# Substitutions in a minibinder for an actinomycete glycosyltransferase

The target was a glycosyltransferase family 4 protein from Actinomycetes, possibly a single domain of it.

Target sequence: MADDEERHEVRVLQVLGSSAGGVARHVAQVAAGGAGRGWRVLVAGPAALADRLVPPGSGVTFAPVEITDRPGRGDVASVRRLAVLARDADVVHAHGLRAGALAVLAVRGDLRTRGRPAVVVTL

Starting binder sequence: MKKLSKKDKKKILKEARKFIRSLKKRGISKEDVNFLLESTFELAKEDGTTVAFISPESKELFEAGDAFKNLYTERKRQLMAFAAELVYSER

A model of the two together, with the target as the first chain:
Amino acid sequence: MADDEERHEVRVLQVLGSSAGGVARHVAQVAAGGAGRGWRVLVAGPAALADRLVPPGSGVTFAPVEITDRPGRGDVASVRRLAVLARDADVVHAHGLRAGALAVLAVRGDLRTRGRPAVVVTL
Amino acid sequence: MKKLSKKDKKKILKEARKFIRSLKKRGISKEDVNFLLESTFELAKEDGTTVAFISPESKELFEAGDAFKNLYTERKRQLMAFAAELVYSER
């Protein structure tokens, strides 16, 4: 117990778009697994998937961010929200090309003062 | 053409090593890095060409971001045709 405090919080931001319903259960399992290891895990995704992505008691935090199938006006707001969330992350894991595109844009902003999170995209 | 070649596997491994090194610099333990990698590959399709690792020091972050930025501009919709093939193959 005492020896596990030196690096007690890996911080992960999971990012999903509206078409990611097929991977939602797997993302929820991975997110909960990280939380179970003492990681700080946020899931940014569509509000309609919240209950599947972050079941009660999972130790994971949900942040509604809508990322649609096609480029649109809402993408700017989504990038801004992701940038705020990513500011405090070690890793940003995006699921799908759309989520990956917005995550990369969010990460390359003004996070240089602390070092940007590493990004991984699964397609 | 979407199948993972030996060349593509080498590229993914090189990118993964840069990604791991960046996490190590942040003080993340080997055990946590291993869990992250295993979780990532379990979420990815069996074909590892669908995983992109982008380290924070990499110029690829800026180059990838420029390509993604172009996907949101009107004049770059032809780049979307290429990316759409990847998106539809993931459905």

All structures and binding outcomes described here were predicted rather than measured.

## 1. M80W

M80, in the binder's third helix, made no stable contact with the target. Under M80W, the predicted interface became neither stronger nor weaker, and the starting design remained the current lead. The tryptophan also lay clear of the target, which probably explained why its bulk mattered so little.

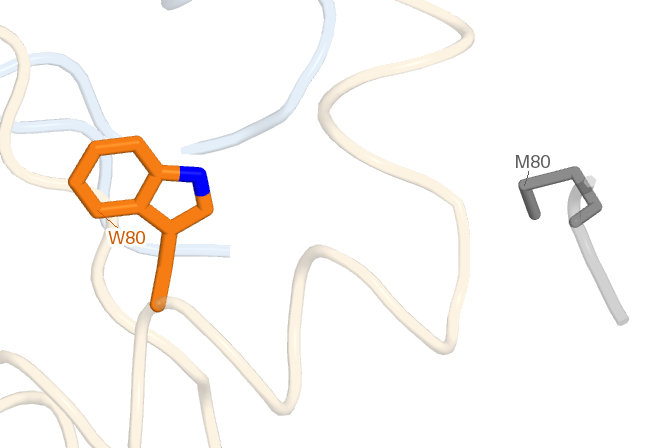
M80W, with no target residue near enough to draw; close-ups show old side chains in gray, new ones in orange and target residues in blue. The close-ups each come from a single predicted structure, whose polar contacts are dashed; the text counts only contacts that most of the models share.

## 2. E31L

E31, in the second helix, hydrogen-bonded through its backbone to target R37. The modeled complex suggested that E31L greatly loosened binding, and it was discarded. No reliable pose emerged. Since leucine has the same backbone groups, that bond alone did not explain the result.

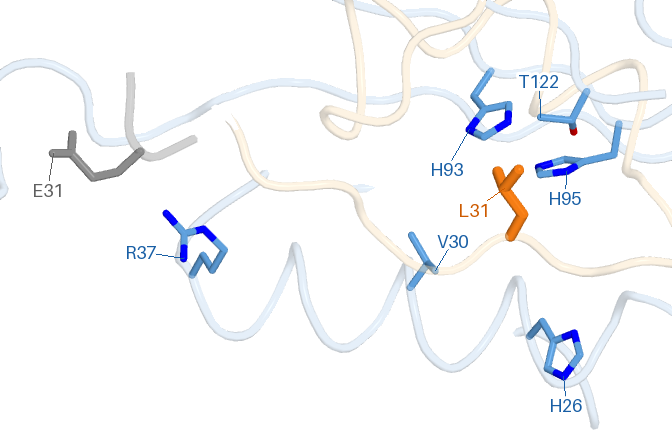
E31L, shown with target residues including V30, R37 and H93.

## 3. L23E+E31R+L36I

In the first helix, L23 touched target V91. In the second, L36 touched target W39 and V91, and E31 bonded to target R37. Following L23E+E31R+L36I, predicted affinity decreased sharply, with no dependable binding arrangement. A charge beside nonpolar V91 or an arginine near R37 could have been unfavorable, but the effects were inseparable.

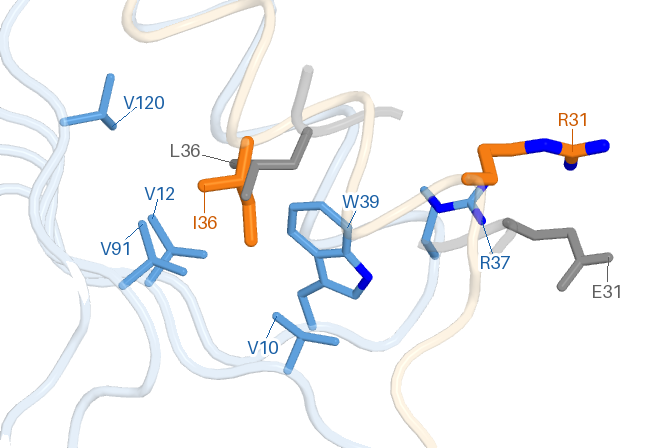
L36I and E31R, with target residues including R37, W39 and V91.

## 4. F19L+P56I+K69R

F19, in the first helix, lay against target V91, A118, V119 and V120. Loop residue P56 touched target R116 and A118, while K69 in the third helix had no lasting contact. Under F19L+P56I+K69R, the predicted interface became much weaker, and its geometry was uncertain. Losing the aromatic ring or the proline's rigidity were both plausible causes.

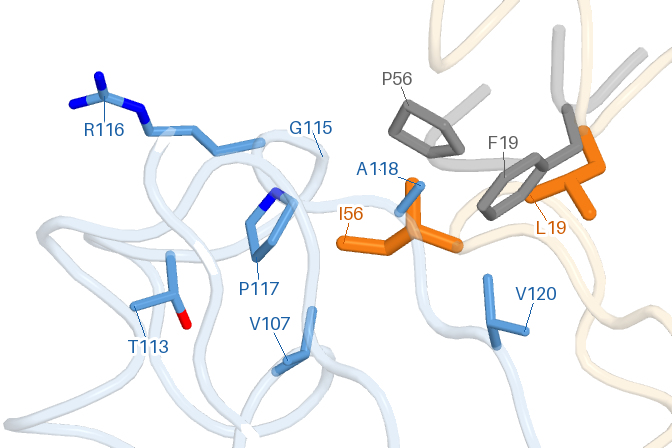
F19L and P56I, with target residues including R116, A118 and V120.

## 5. F19M+L23G+D66L

F19 and L23 both met target V91, whereas loop residue D66 had no consistent partner. The model suggested that F19M+L23G+D66L loosened binding severely, and it could not place the binder with confidence. Glycine removes a side chain and tends to destabilize helices, although the second replacement of F19 was equally suspect.

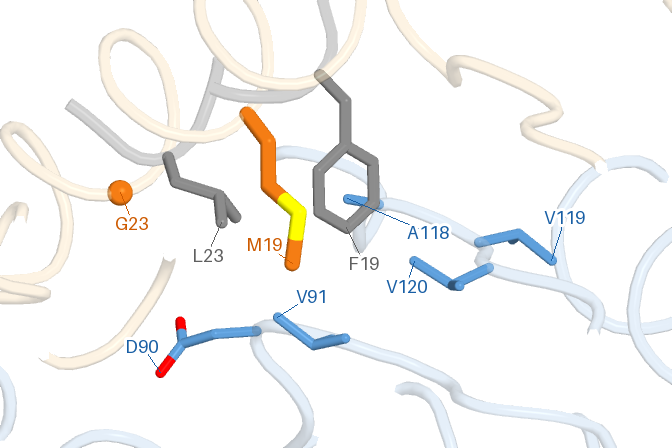
F19M and L23G, with target residues including V91, A118 and V120.

## 6. R26N+I54S+A83L

R26, in the first helix, formed a salt bridge with target D90 and a hydrogen bond to the target backbone at R116. Strand residue I54 paired with and packed against target V119, while A83 in the third helix lacked stable contacts. Following R26N+I54S+A83L, computed affinity fell steeply, and no trustworthy pose remained. Removing both a charge pair and a hydrophobic side chain may have been responsible.

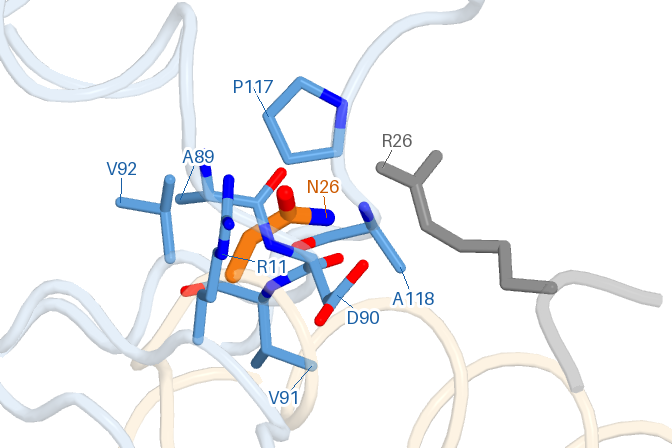
R26N, with target residues including D90, V91 and P117.

## 7. A52Q

A52, in the binder's strand, made a backbone hydrogen bond with target V121. Under A52Q, the predicted interface became much stronger, and this variant became the current lead. Glutamine kept that bond but added no contact, while binder F19, L23 and L36 lost their packing against target V119, V91 and W39, respectively. The contacts therefore did not explain the gain, though glutamine may suit a strand better than alanine does.

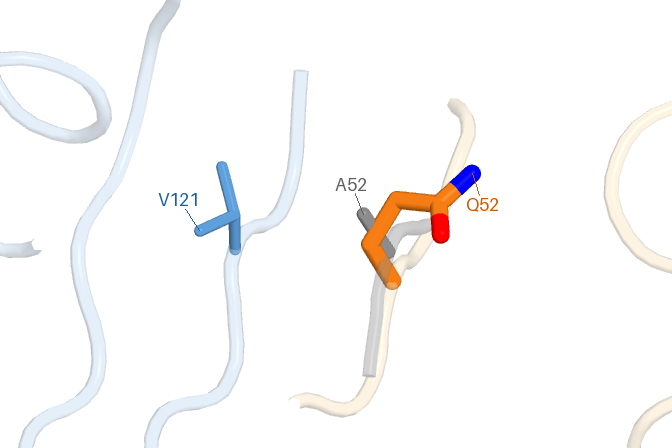
A52Q beside target V121.

## 8. T49L

T49, in the loop preceding the strand, only grazed target T122 and L123. The modeled complex suggested that T49L loosened binding relative to the current lead, and it was not retained. Leucine packed against target L123, and the contacts lost with A52Q returned. More packing thus did not ensure a better prediction; the small, polar threonine may have suited the loop better.

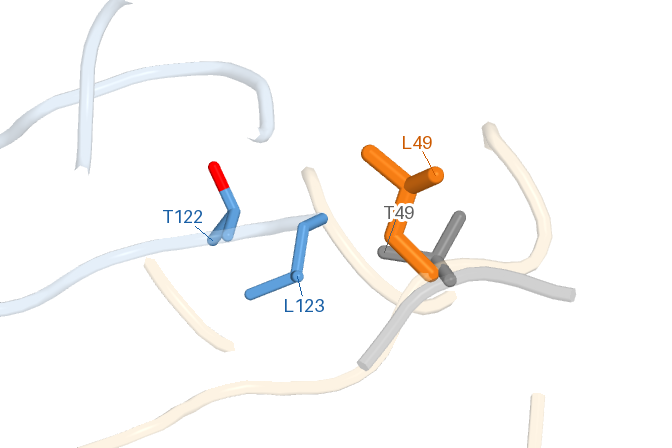
T49L, with target T122 and L123.

## 9. S39A+Q52A+E63Y

S39, in the second helix, touched target V30, Q52 paired with target V121, and loop residue E63 had no regular contact. Following S39A+Q52A+E63Y, predicted affinity decreased greatly, leaving no credible pose. Reversing A52Q presumably contributed, but the starting design had docked with alanine there, so S39A, E63Y or both probably added to the damage.

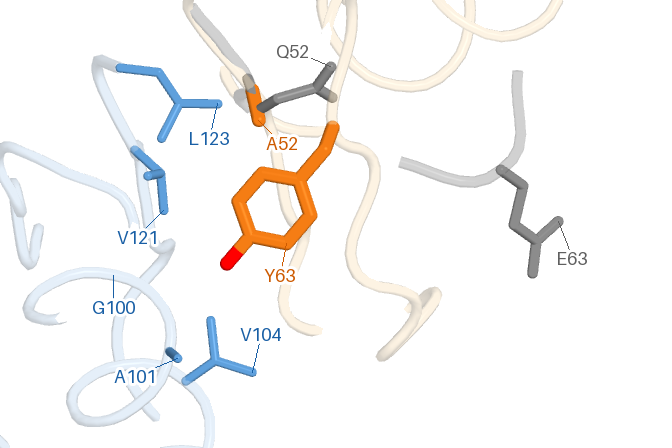
Q52A and E63Y, with target residues including V104, V121 and L123.

## 10. F35W+T50Y+I54M

F35, in the second helix, rested on target G33, R37 and W39. T50 and I54 made backbone bonds to target L123 and V119, respectively, and I54 also packed against V119. Under F35W+T50Y+I54M, the predicted interface became stronger, and all three substitutions joined Q52 in the current lead.

The earlier contacts persisted. W35 additionally covered target G34, Y50 packed against target L123, and M54 reached target V104 and R108. Elsewhere, binder D32 gained a salt bridge to target R7, L36 regained target W39, and L43 met target V27. Glycines leave room on a helix surface for a broad ring, and methionine is long and flexible, so better surface coverage was a likely reason. No substitution could be credited individually.

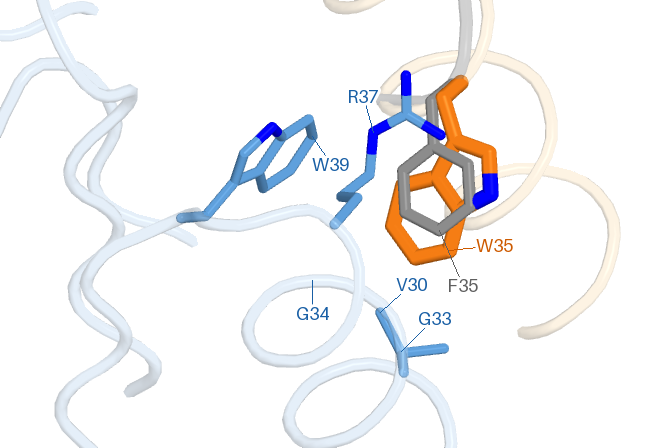
F35W, with target V30, G33, G34, R37 and W39.

## 11. F62N

In the current lead, loop residue F62 packed against target V121. The model suggested that F62N markedly loosened binding, and it was rejected. Asparagine hydrogen-bonded to target R116 instead, and the binder shifted, losing the bridge from D32 to target R7 and the contact of M54 with target R108. The new polar bond apparently could not replace hydrophobic packing.

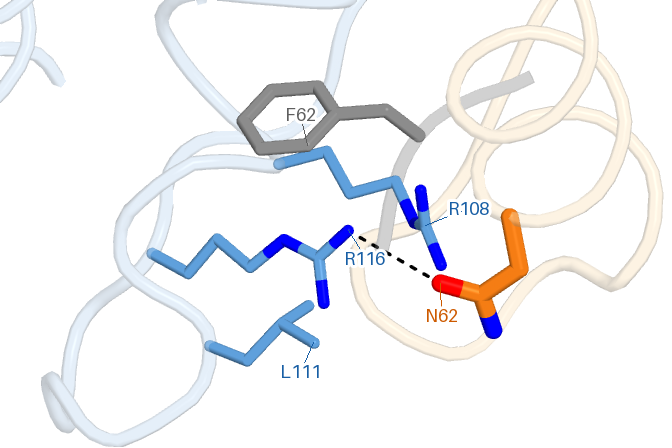
F62N, with target R108, L111 and R116.

## 12. V51S

Strand residue V51 packed against target T122. Following V51S, predicted affinity dropped substantially, and the current lead stood. Serine held no stable contact, and in the altered pose binder L43 lost target V27 and H95, while D32 lost target R7. Valine's branched, strand-favoring side chain probably helped to position the wider interface.

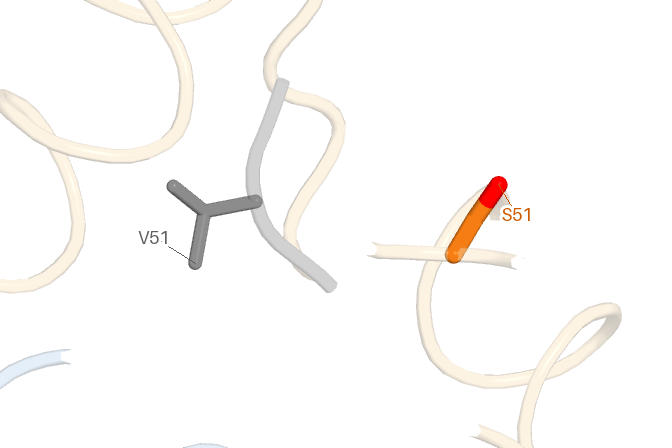
V51S, with no target residue near enough to draw.

## 13. L36V+M54L+F62I

L36 touched target W39 and V91, M54 spanned target V104, R108 and V119, and F62 met target V121. Under L36V+M54L+F62I, the predicted interface became far weaker. V36 kept its partners, but L54 retained only V119, and I62 merely brushed target R108. The binder moved, separating its D47 from target V23 and H26. All the replacements were hydrophobic, suggesting that reach and shape also mattered.

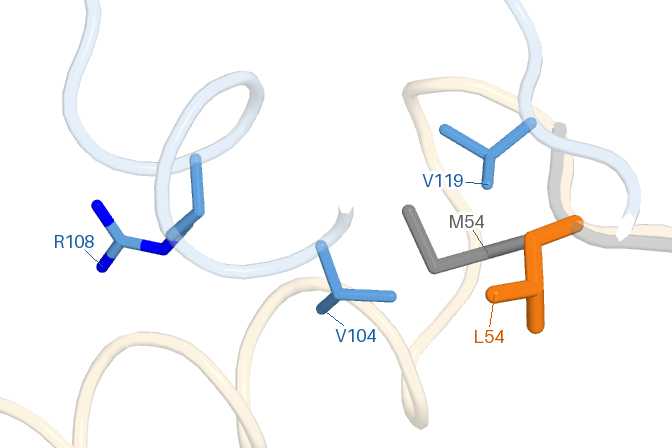
M54L, with target V104, R108 and V119.

## 14. L23Y+D32L+Q52W

L23 now made only marginal contact with target D90, V91 and A118, and Q52 paired with target V121. D32, in the second helix, formed salt bridges with target R7 and R37, hydrogen-bonded to target W39 and touched target V10. Modeling suggested that L23Y+D32L+Q52W loosened binding drastically, and no convincing complex formed. Leucine could not reproduce the aspartate's polar bonds, though crowding by either new ring was also possible.

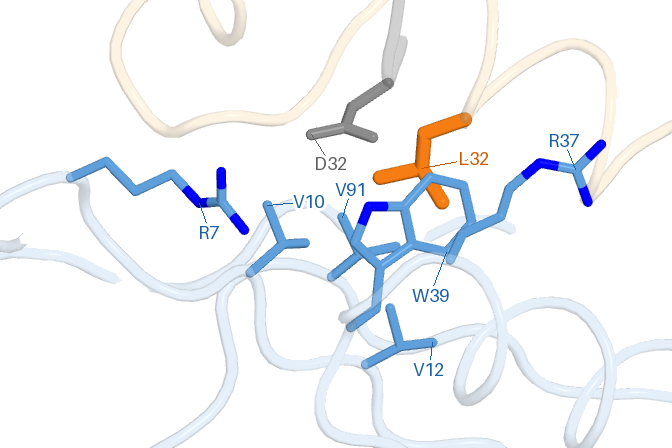
D32L, with target residues including R7, R37 and W39.

## 15. D32Y

D32, with its bonds to target R7, R37 and W39, was next replaced alone. Following D32Y, computed affinity decreased sharply against the current lead. Tyrosine packed against target V10, V12, W39 and V91 but kept none of those bonds. The pose changed, and binder L43 lost target V27 and V30. Together with the preceding variant, this suggested that a small acidic residue suited the site better than a hydrophobic one.

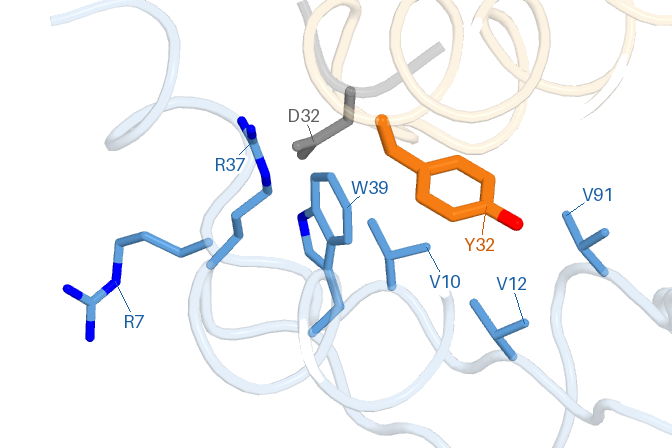
D32Y, with target R7, V10, V12, R37, W39 and V91.

## 16. R26S+T49V+Y50F

R26 formed its salt bridge with target D90 and bonded to the target backbone at G115 and R116, while T49 and Y50 both lay against target L123. Under R26S+T49V+Y50F, the predicted interface became much weaker, and the binder's placement was unresolved. Serine lacks arginine's charge and reach, making it a likely cause, although the hydroxyl groups removed at positions 49 and 50 could also have mattered.

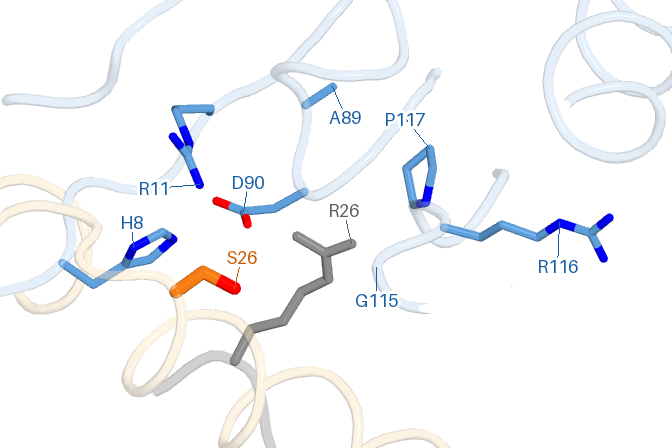
R26S, with target residues including D90, G115 and R116.

## The best design and the target's preferences

The best design was the lead established by variant 10, carrying F35W+T50Y+A52Q+I54M. Its interface was modeled with confidence, and it was predicted to bind far better than the starting design.

Final binder sequence: MKKLSKKDKKKILKEARKFIRSLKKRGISKEDVNWLLESTFELAKEDGTYVQFMSPESKELFEAGDAFKNLYTERKRQLMAFAAELVYSER

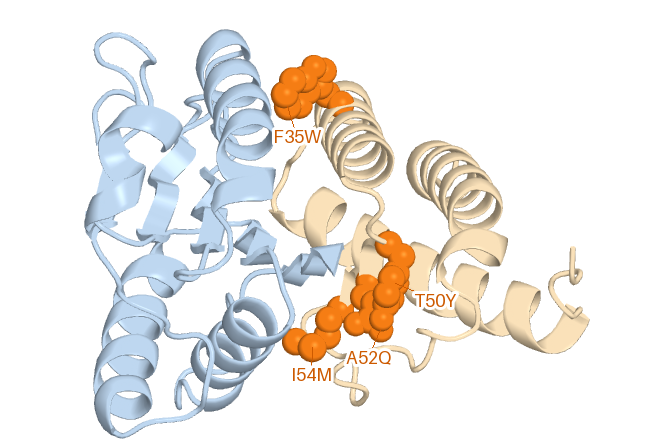
The final complex, with the target in pale blue, the binder in pale orange and side chains differing from the start as orange spheres.

The predictions favored a binder strand whose positions 50, 52 and 54 paired with the target backbone at L123, V121 and V119. Glutamine was preferred to alanine at 52, and valine to serine at 51. Tyrosine at 50, methionine at 54 and tryptophan at 35, over target G33 and G34, were favored as a set.

Around this strand, the models favored aspartate at binder position 32, facing target R7, R37 and W39, and phenylalanine at 62, against target V121. Arginine at 26, opposite target D90, and phenylalanine at 19, over target A118 and V120, also appeared worth keeping, although neither was changed alone. Binder L36 and L43 supplied further hydrophobic packing against target W39 and V91 and against the target helix bearing V27 and V30.

The predictions argued against leucine at binder positions 31 and 49, small polar residues at 51 and 62, and exchanging the salt bridges at 32 for hydrophobic bulk.